Designing a nanobody against a Telluria phasin

The target was a phasin protein from the Telluria group, or possibly one domain of it: MANPNMDGYWLAFSQAYFAADQERDYFEGLAKSSILEEDKIRFFQAALQLKGLVSQMESANAAAIDRFNKTSLKGPSDDTLATAKTLATAFAAKIAVTAKTQTAVTLTTKFLSEWTKLGAD

The starting binder was a nanobody (VHH): DVQLVESGGGLVQAGGSLRLSCAASGFTSNNNIMYWGRQAPGKGREWVSGINWKGTPIAYASSVKGRFTISRDNAKNTLYLQMNNLKPEDTALYYCVKIVIRSDRGRGIIDPFEYWGQGTQVTVSS

Predicted starting complex, target first:
């Protein structure tokens, strides 16, 4: 199969997207198993925030794909692909080990901010 | 061990419809994301539409939005693309891709792997 940068891009996005949703699911599980009401609320709210951020990741991905499809390559440049791979790998590794709700939300928010810039100038 | 086989392509008049299928074998997990791509003669590959493991479409290319519908049936291990109001510019080899994501949350490992189908030809005549 050819060396398509769009395929590498989609793989990188999928890695980050799955990692974010796994963290959402993890906090949802913690909310259900927590004894203290304050903990239940904290974990459920984090899961809800991550659910919204995962939805925004879907929108950012759609916008990026639209930009890439308007190019002659029908995909990101080599530099854009390298950036996507770096962002996704770093994010997935960090979020997969965090149990702190605000850290997970902050990491995902920062990732989304950087991801939204892919392929834009 | 995972194989993807597309079907449902063919020759159709402009304005017509086709339904593509991508049957997966060796698949045992819902931990995956799938998408359709297409490649017209002499052009680069174009990503068309993707769908998450819950059966929710993630995105559509603007050129097909409103005309194409992606769906999946996890019980049948099959991905679908309903293509309506087809245009000559939709002529392409259509292929499906499955991304299987293996993870080890405790060790920070998210390890995606992709499988490719060979594609099914769609030709839209004017």
């Amino acid at each position: 199969m050819a060396n398509p940068n769009m395929d590498g891009y989609w793989l990188a996005f999928s890695q980050a997207y799955f990692a974010a949703d796994q963290e959402r699911d993890y906090f949802e599980g913690l909310a259900k198993s927590s004894i203290l009401e304050e903990d239940k609320i904290r974990f459920f709210q984090a899961a809800l925030q991550l659910k919204g951020l995962v939805s925004q990741m879907e929108s950012a991905n759609a916008a990026a794909i639209d930009r890439f499809n308007k190019t002659s390559l029908k995909g990101p440049s080599d530099d854009t692909l390298a950036t996507a791979k770096t962002l996704a790998t770093a994010f997935a590794a960090k979020i997969a080990v965090t149990a702190k709700t605000q850290t997970a939300v902050t990491l995902t928010t920062k990732f989304l901010s950087e991801w939204t810039k892919l392929g834009a100038d | 061990d995972v194989q993807l086989v597309e079907s449902g392509g063919g020759l159709v008049q402009a304005g017509g419809s086709l339904r593509l299928s991508c049957a997966a074998s060796g698949f045992t997990s819902n931990n995956n994301i799938m998408y359709w791509g297409r490649q017209a003669p002499g052009k680069g590959r174009e990503w068309v539409s993707g769908i998450n493991w819950k059966g929710t479409p993630i995105a559509y290319a603007s050129s097909v939005k409103g005309r194409f519908t992606i769906s999946r049936d996890n019980a049948k291990n099959t991905l679908y693309l309903q293509m309506n109001n087809l245009k000559p510019e939709d002529t392409a080899l259509y292929y499906c891709v499955k991304i299987v994501i293996r993870s080890d949350r405790g060790r920070g490992i998210i390890d995606p792997f992709e499988y490719w189908g060979q594609g099914t030809q769609v030709t839209v005549s004017s």

Residues are numbered sequentially along each chain, not by an antibody scheme. The site centered on a target helix displaying W10, L11, S14, Y17 and F18, followed by the polar D21, Q22 and E23. Target residues around E58 and A96 flanked it. The binder's CDR1 and CDR2 loops met the aromatic side chains, its framework lay against target M6, D7 and W10, and CDR3 reached from target L11 to Y26 and A96.

All structures and outcomes were computed rather than measured, with each effect judged by comparing predicted interfaces. Each variant carried one mutation in the parent sequence, meaning the best design up to that point.

S103Y replaced a CDR3 serine that hydrogen-bonded to target Q22. Predicted affinity increased, and the variant became the parent sequence. The tyrosine rested against target F18, Q22 and A96, suggesting that covering this partly nonpolar patch was worth more than the serine's hydrogen bond.

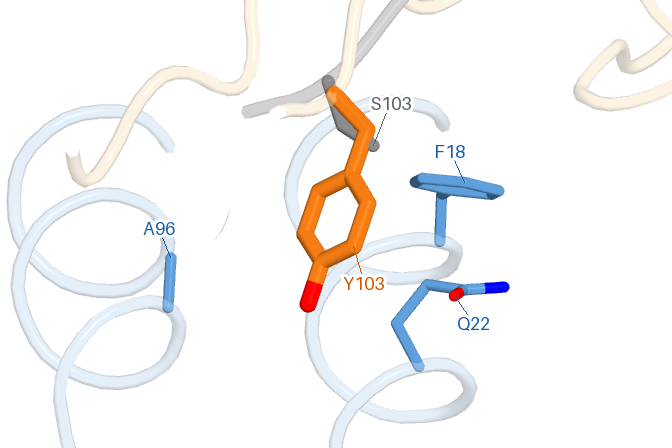
S103Y beside target F18, Q22 and A96, with the old side chain gray, the new one orange and target residues blue. Here and below, any dashes link polar atoms that lie close in one sampled model; a bond that most other predictions lack is treated as absent in the text.

R105W removed a CDR3 arginine that formed a salt bridge with target E23, touched Y26 and A96, and hydrogen-bonded to the T98 backbone. The variant scored below the parent sequence and was dropped. Tryptophan contacted target Q22, Y26 and A96 without those polar bonds, while binder Y103 lost contact with Q22. The bulky ring may have crowded its neighbor.

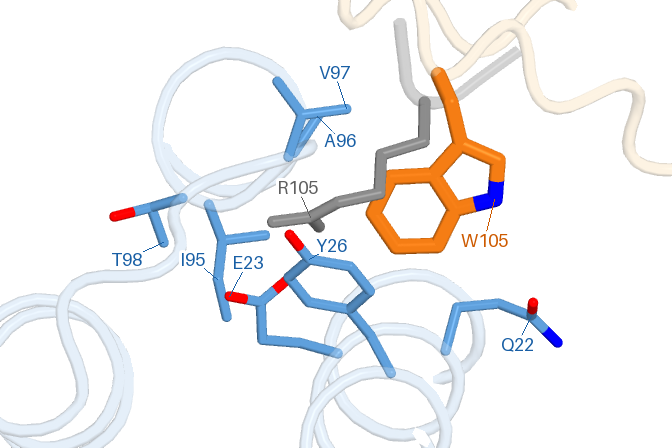
R105W with target Q22, E23, Y26, A96 and T98.

Y103H put a smaller, more polar ring in place of the tyrosine lying on target F18, Q22 and A96. Computed binding went down, so tyrosine stayed. Histidine reached the same residues, but binder R105 and I110 lost contact with target A96 and A92, respectively. It probably made a poorer cover for the nonpolar surface.

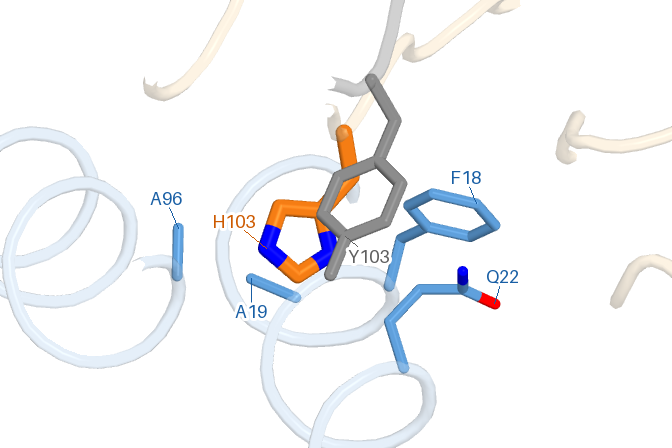
Y103H with target F18, A19, Q22 and A96.

In CDR1, I33F enlarged an isoleucine that sat against target W10, S14 and Y17. The mutation was computed to be favorable and joined the parent sequence. Phenylalanine met target S14, Y17 and F18, and its flat ring plausibly suited these aromatic surroundings. Elsewhere, binder Y35 gained packing against target D7, while binder K54 lost a salt bridge to target D21.

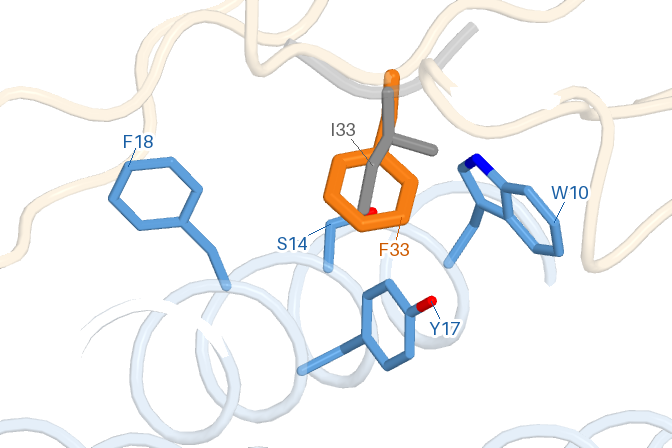
I33F among target W10, S14, Y17 and F18.

S29L changed a CDR1 serine with no consistent target contact. Predicted affinity decreased, and serine was retained. Leucine found no partner either, and the contact changes elsewhere did not clearly explain the result.

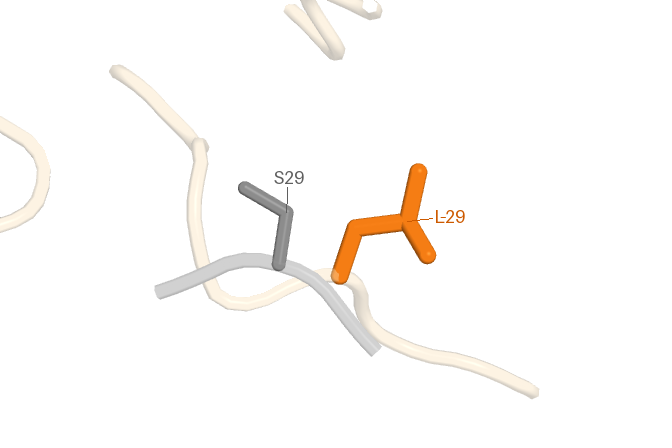
S29L, with no target residue near enough to be drawn.

P57S replaced a CDR2 proline that also lacked a regular partner on the target. This variant scored above the parent sequence and took its place. The serine touched target E58 and hydrogen-bonded to N61. Binder T56 gained a hydrogen bond to target E58, binder F33 reached target F13, and binder K54 recovered its salt bridge, although binder R45 lost one with target D7. Removing the rigid proline may have let the loop settle while supplying a useful hydroxyl.

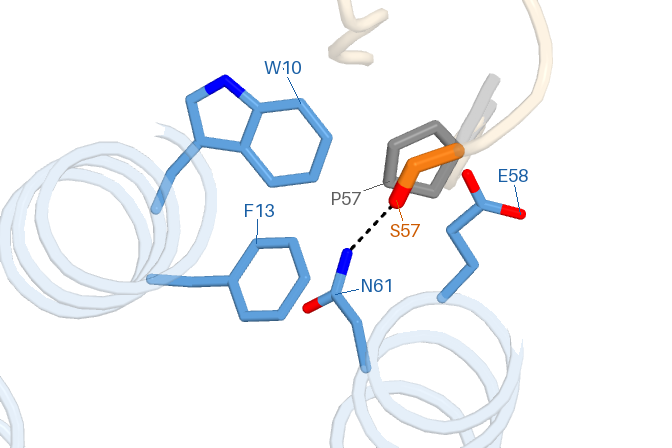
P57S with target W10, F13, E58 and N61.

I99R introduced a charge where a CDR3 isoleucine lay against target L11 and S14. It was predicted to be strongly deleterious and was discarded. The binder adopted a different pose, in which arginine made no lasting contact. A long, charged side chain was probably hard to bury against the target leucine.

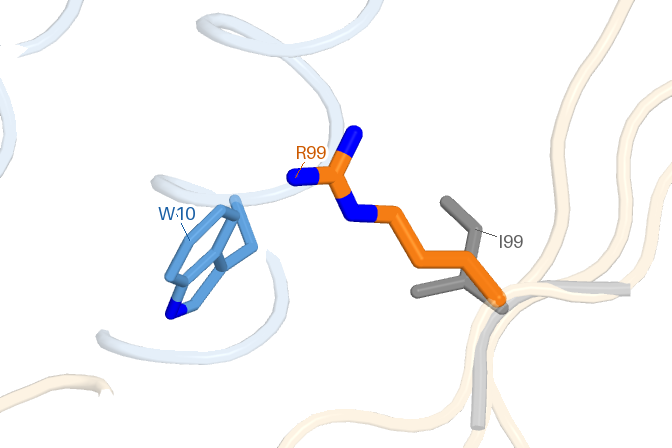
I99R near target W10, with the old binder overlaid on the new pose.

F33I restored the starting residue at a position where phenylalanine now touched target W10, F13, S14 and Y17. Computed binding went down sharply, and phenylalanine was kept. Isoleucine reached only target W10 and S14, and binder I110 lost its backbone hydrogen bond to target Q15. The smaller side chain apparently could not span the aromatic patch.

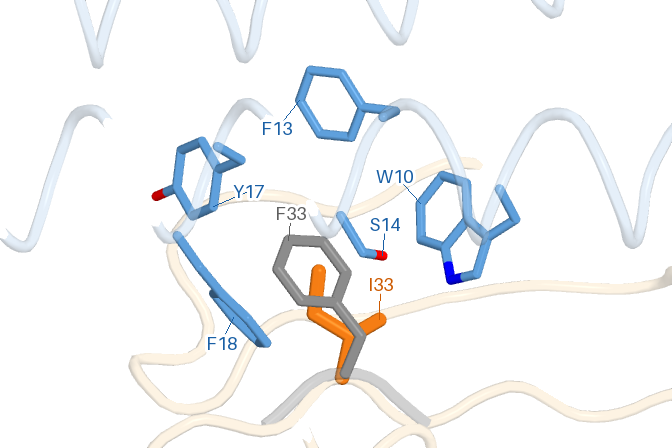
F33I among target W10, F13, S14, Y17 and F18.

N52E altered a CDR2 asparagine that hydrogen-bonded to target Y17. The variant scored far below the parent sequence and was set aside. Glutamate preserved the hydrogen bond but brought a negative charge close to target E58, making repulsion the likely cause.

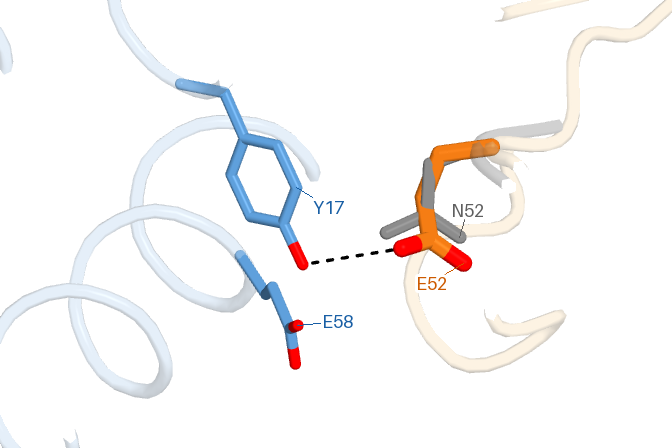
N52E with target Y17 and E58.

Y103N substituted a short amide for the tyrosine, which at this stage contacted target F18 and Q22. Predicted affinity decreased greatly, so the parent sequence stood. Asparagine held no regular contact, the pose shifted, and binder W53 came away from target Y17, F18 and D21. Nonpolar contact at position 103 may have helped to steady the wider interface.

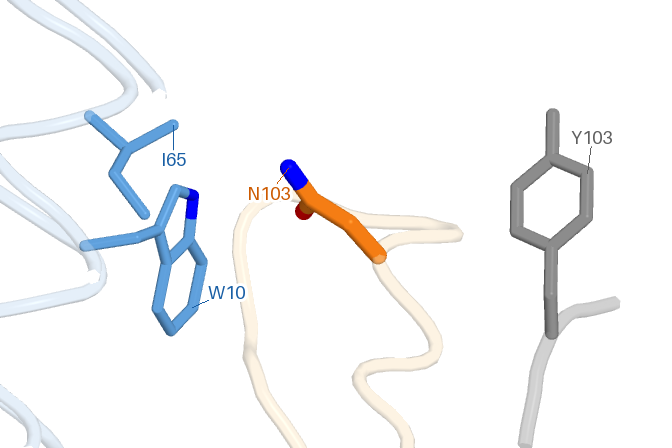
Y103N with target W10 and I65, the old binder overlaid on the new pose.

R105E reversed the charge of the arginine that paired with target E23 and contacted Y26, A96 and the T98 backbone. The mutation was predicted to be neutral and was not adopted. Glutamate made no persistent contact, so the arginine's interactions appeared dispensable. The earlier tryptophan penalty therefore more likely reflected bulk than a missing salt bridge, though the parent sequences differed.

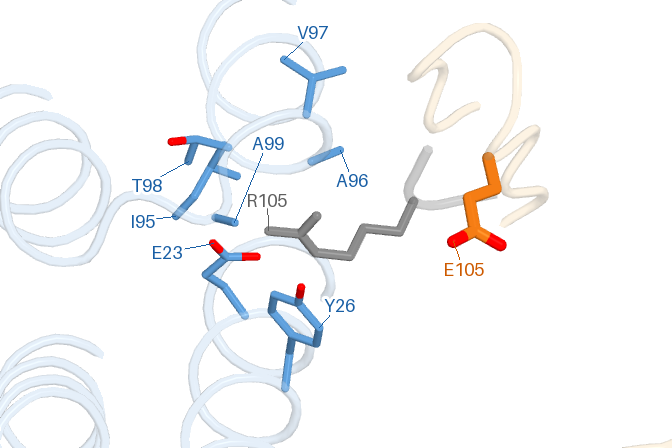
R105E with target E23, Y26, A96 and T98.

K54N put a shorter, uncharged side chain in place of a CDR2 lysine that formed a salt bridge with target D21 but also sat near the positive charge of target R24. The mutation was computed to be highly unfavorable, and lysine stayed. Asparagine had no regular partner, and as the pose shifted, binder F33 lost target F13 and Y17 while binder Y35 lost target W10. The pairing with D21 may have helped to position the loops, outweighing any repulsion from R24.

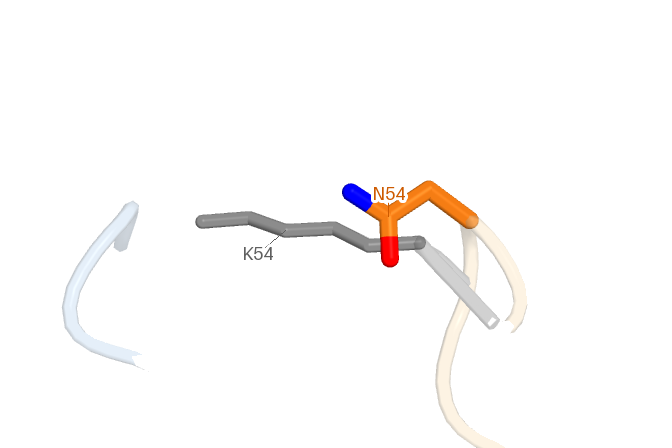
K54N with the old binder overlaid on the new pose and no target residue near enough to be drawn.

F33S placed a small polar residue where the phenylalanine ring lay against target W10, F13, S14 and Y17. Predicted affinity decreased steeply, and the variant was dropped. Serine hydrogen-bonded to target S14 but touched none of the aromatic residues. New polar bonds elsewhere, from binder R45 to target D7 and from binder T56 to target Y17, apparently could not make up for the lost packing.

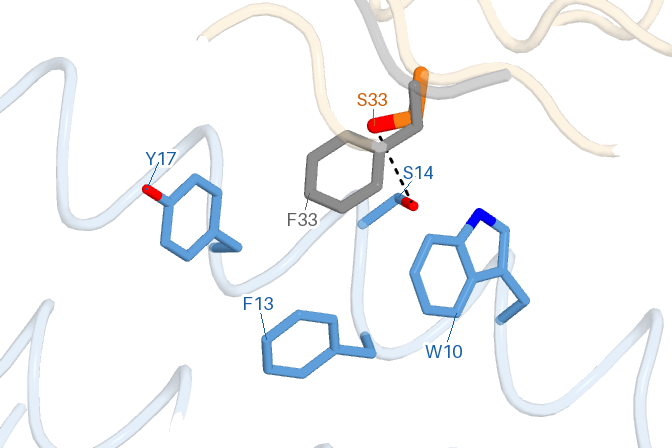
F33S among target W10, F13, S14 and Y17.

Y103V exchanged the tyrosine on target F18 and Q22 for a small hydrophobic residue. Computed binding was essentially unchanged, and tyrosine remained. Valine touched only target F18. Considered alongside serine, histidine and asparagine, this suggested that a hydrophobic contact with F18 mattered more than ring size or reaching Q22.

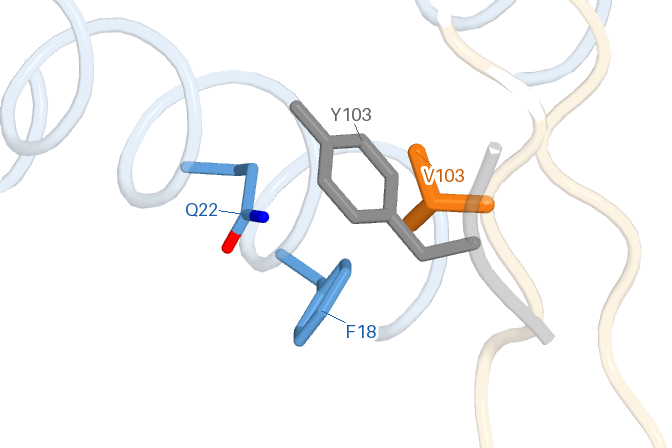
Y103V with target F18 and Q22.

I101V shortened a CDR3 isoleucine that also leaned on target F18. The variant scored about level with the parent sequence, which was retained. Valine still reached F18, so the extra methyl group seemed to contribute little.

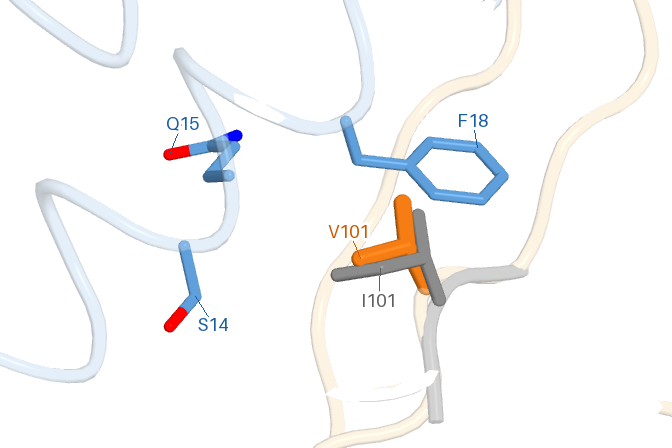
I101V with target S14, Q15 and F18.

F33Y added a hydroxyl to the ring that contacted target W10, F13, S14 and Y17. The variant scored far below the parent sequence and was not carried forward. Tyrosine rested against target S14, Y17 and F18 and hydrogen-bonded to the backbone of S14 and F18, but it no longer touched W10 or F13. Accommodating the hydroxyl probably drew the ring away from those two residues, at a cost the new bonds did not repay.

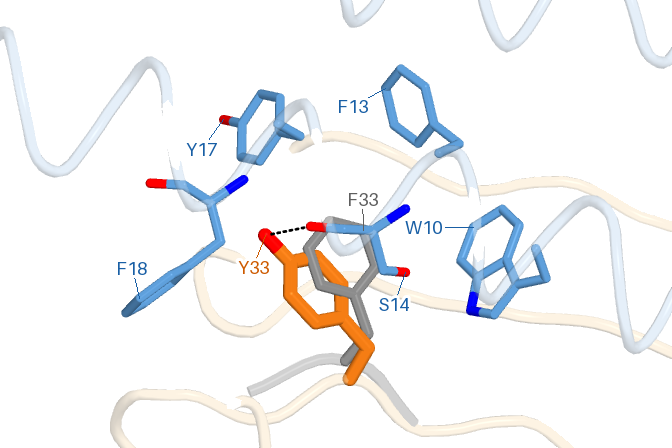
F33Y among target W10, F13, S14, Y17 and F18.

The best design combined I33F, P57S and S103Y. It scored far above the starting nanobody, and its interface was predicted with confidence. Its sequence was: DVQLVESGGGLVQAGGSLRLSCAASGFTSNNNFMYWGRQAPGKGREWVSGINWKGTSIAYASSVKGRFTISRDNAKNTLYLQMNNLKPEDTALYYCVKIVIRYDRGRGIIDPFEYWGQGTQVTVSS

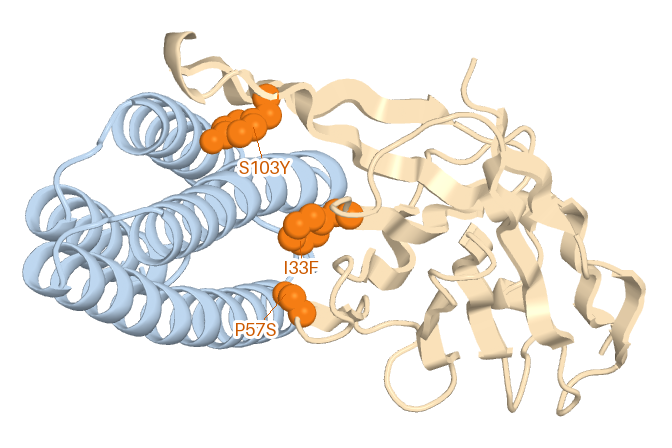
The final complex, with the target pale blue, the binder pale orange and the side chains that differ from the start as orange spheres.

Overall, the predictions favored a binder that covered the aromatic face of the target helix with nonpolar side chains. Binder position 33 was especially selective, with phenylalanine spanning target W10, F13, S14 and Y17, and isoleucine, serine and tyrosine all scoring far lower. In CDR3, the predictions favored isoleucine over arginine at 99, beside target L11. Against target F18 they accepted isoleucine or valine at 101 and tyrosine or valine at 103.

Around this core, the predictions favored polar partners in CDR2: a neutral asparagine at 52 for target Y17, lysine at 54 for target D21, and serine at 57 for target E58 and N61. They disfavored a negative charge at binder position 52, small polar residues at 103, leucine at 29 and a bulky tryptophan at 105, where the sign of the charge made little difference.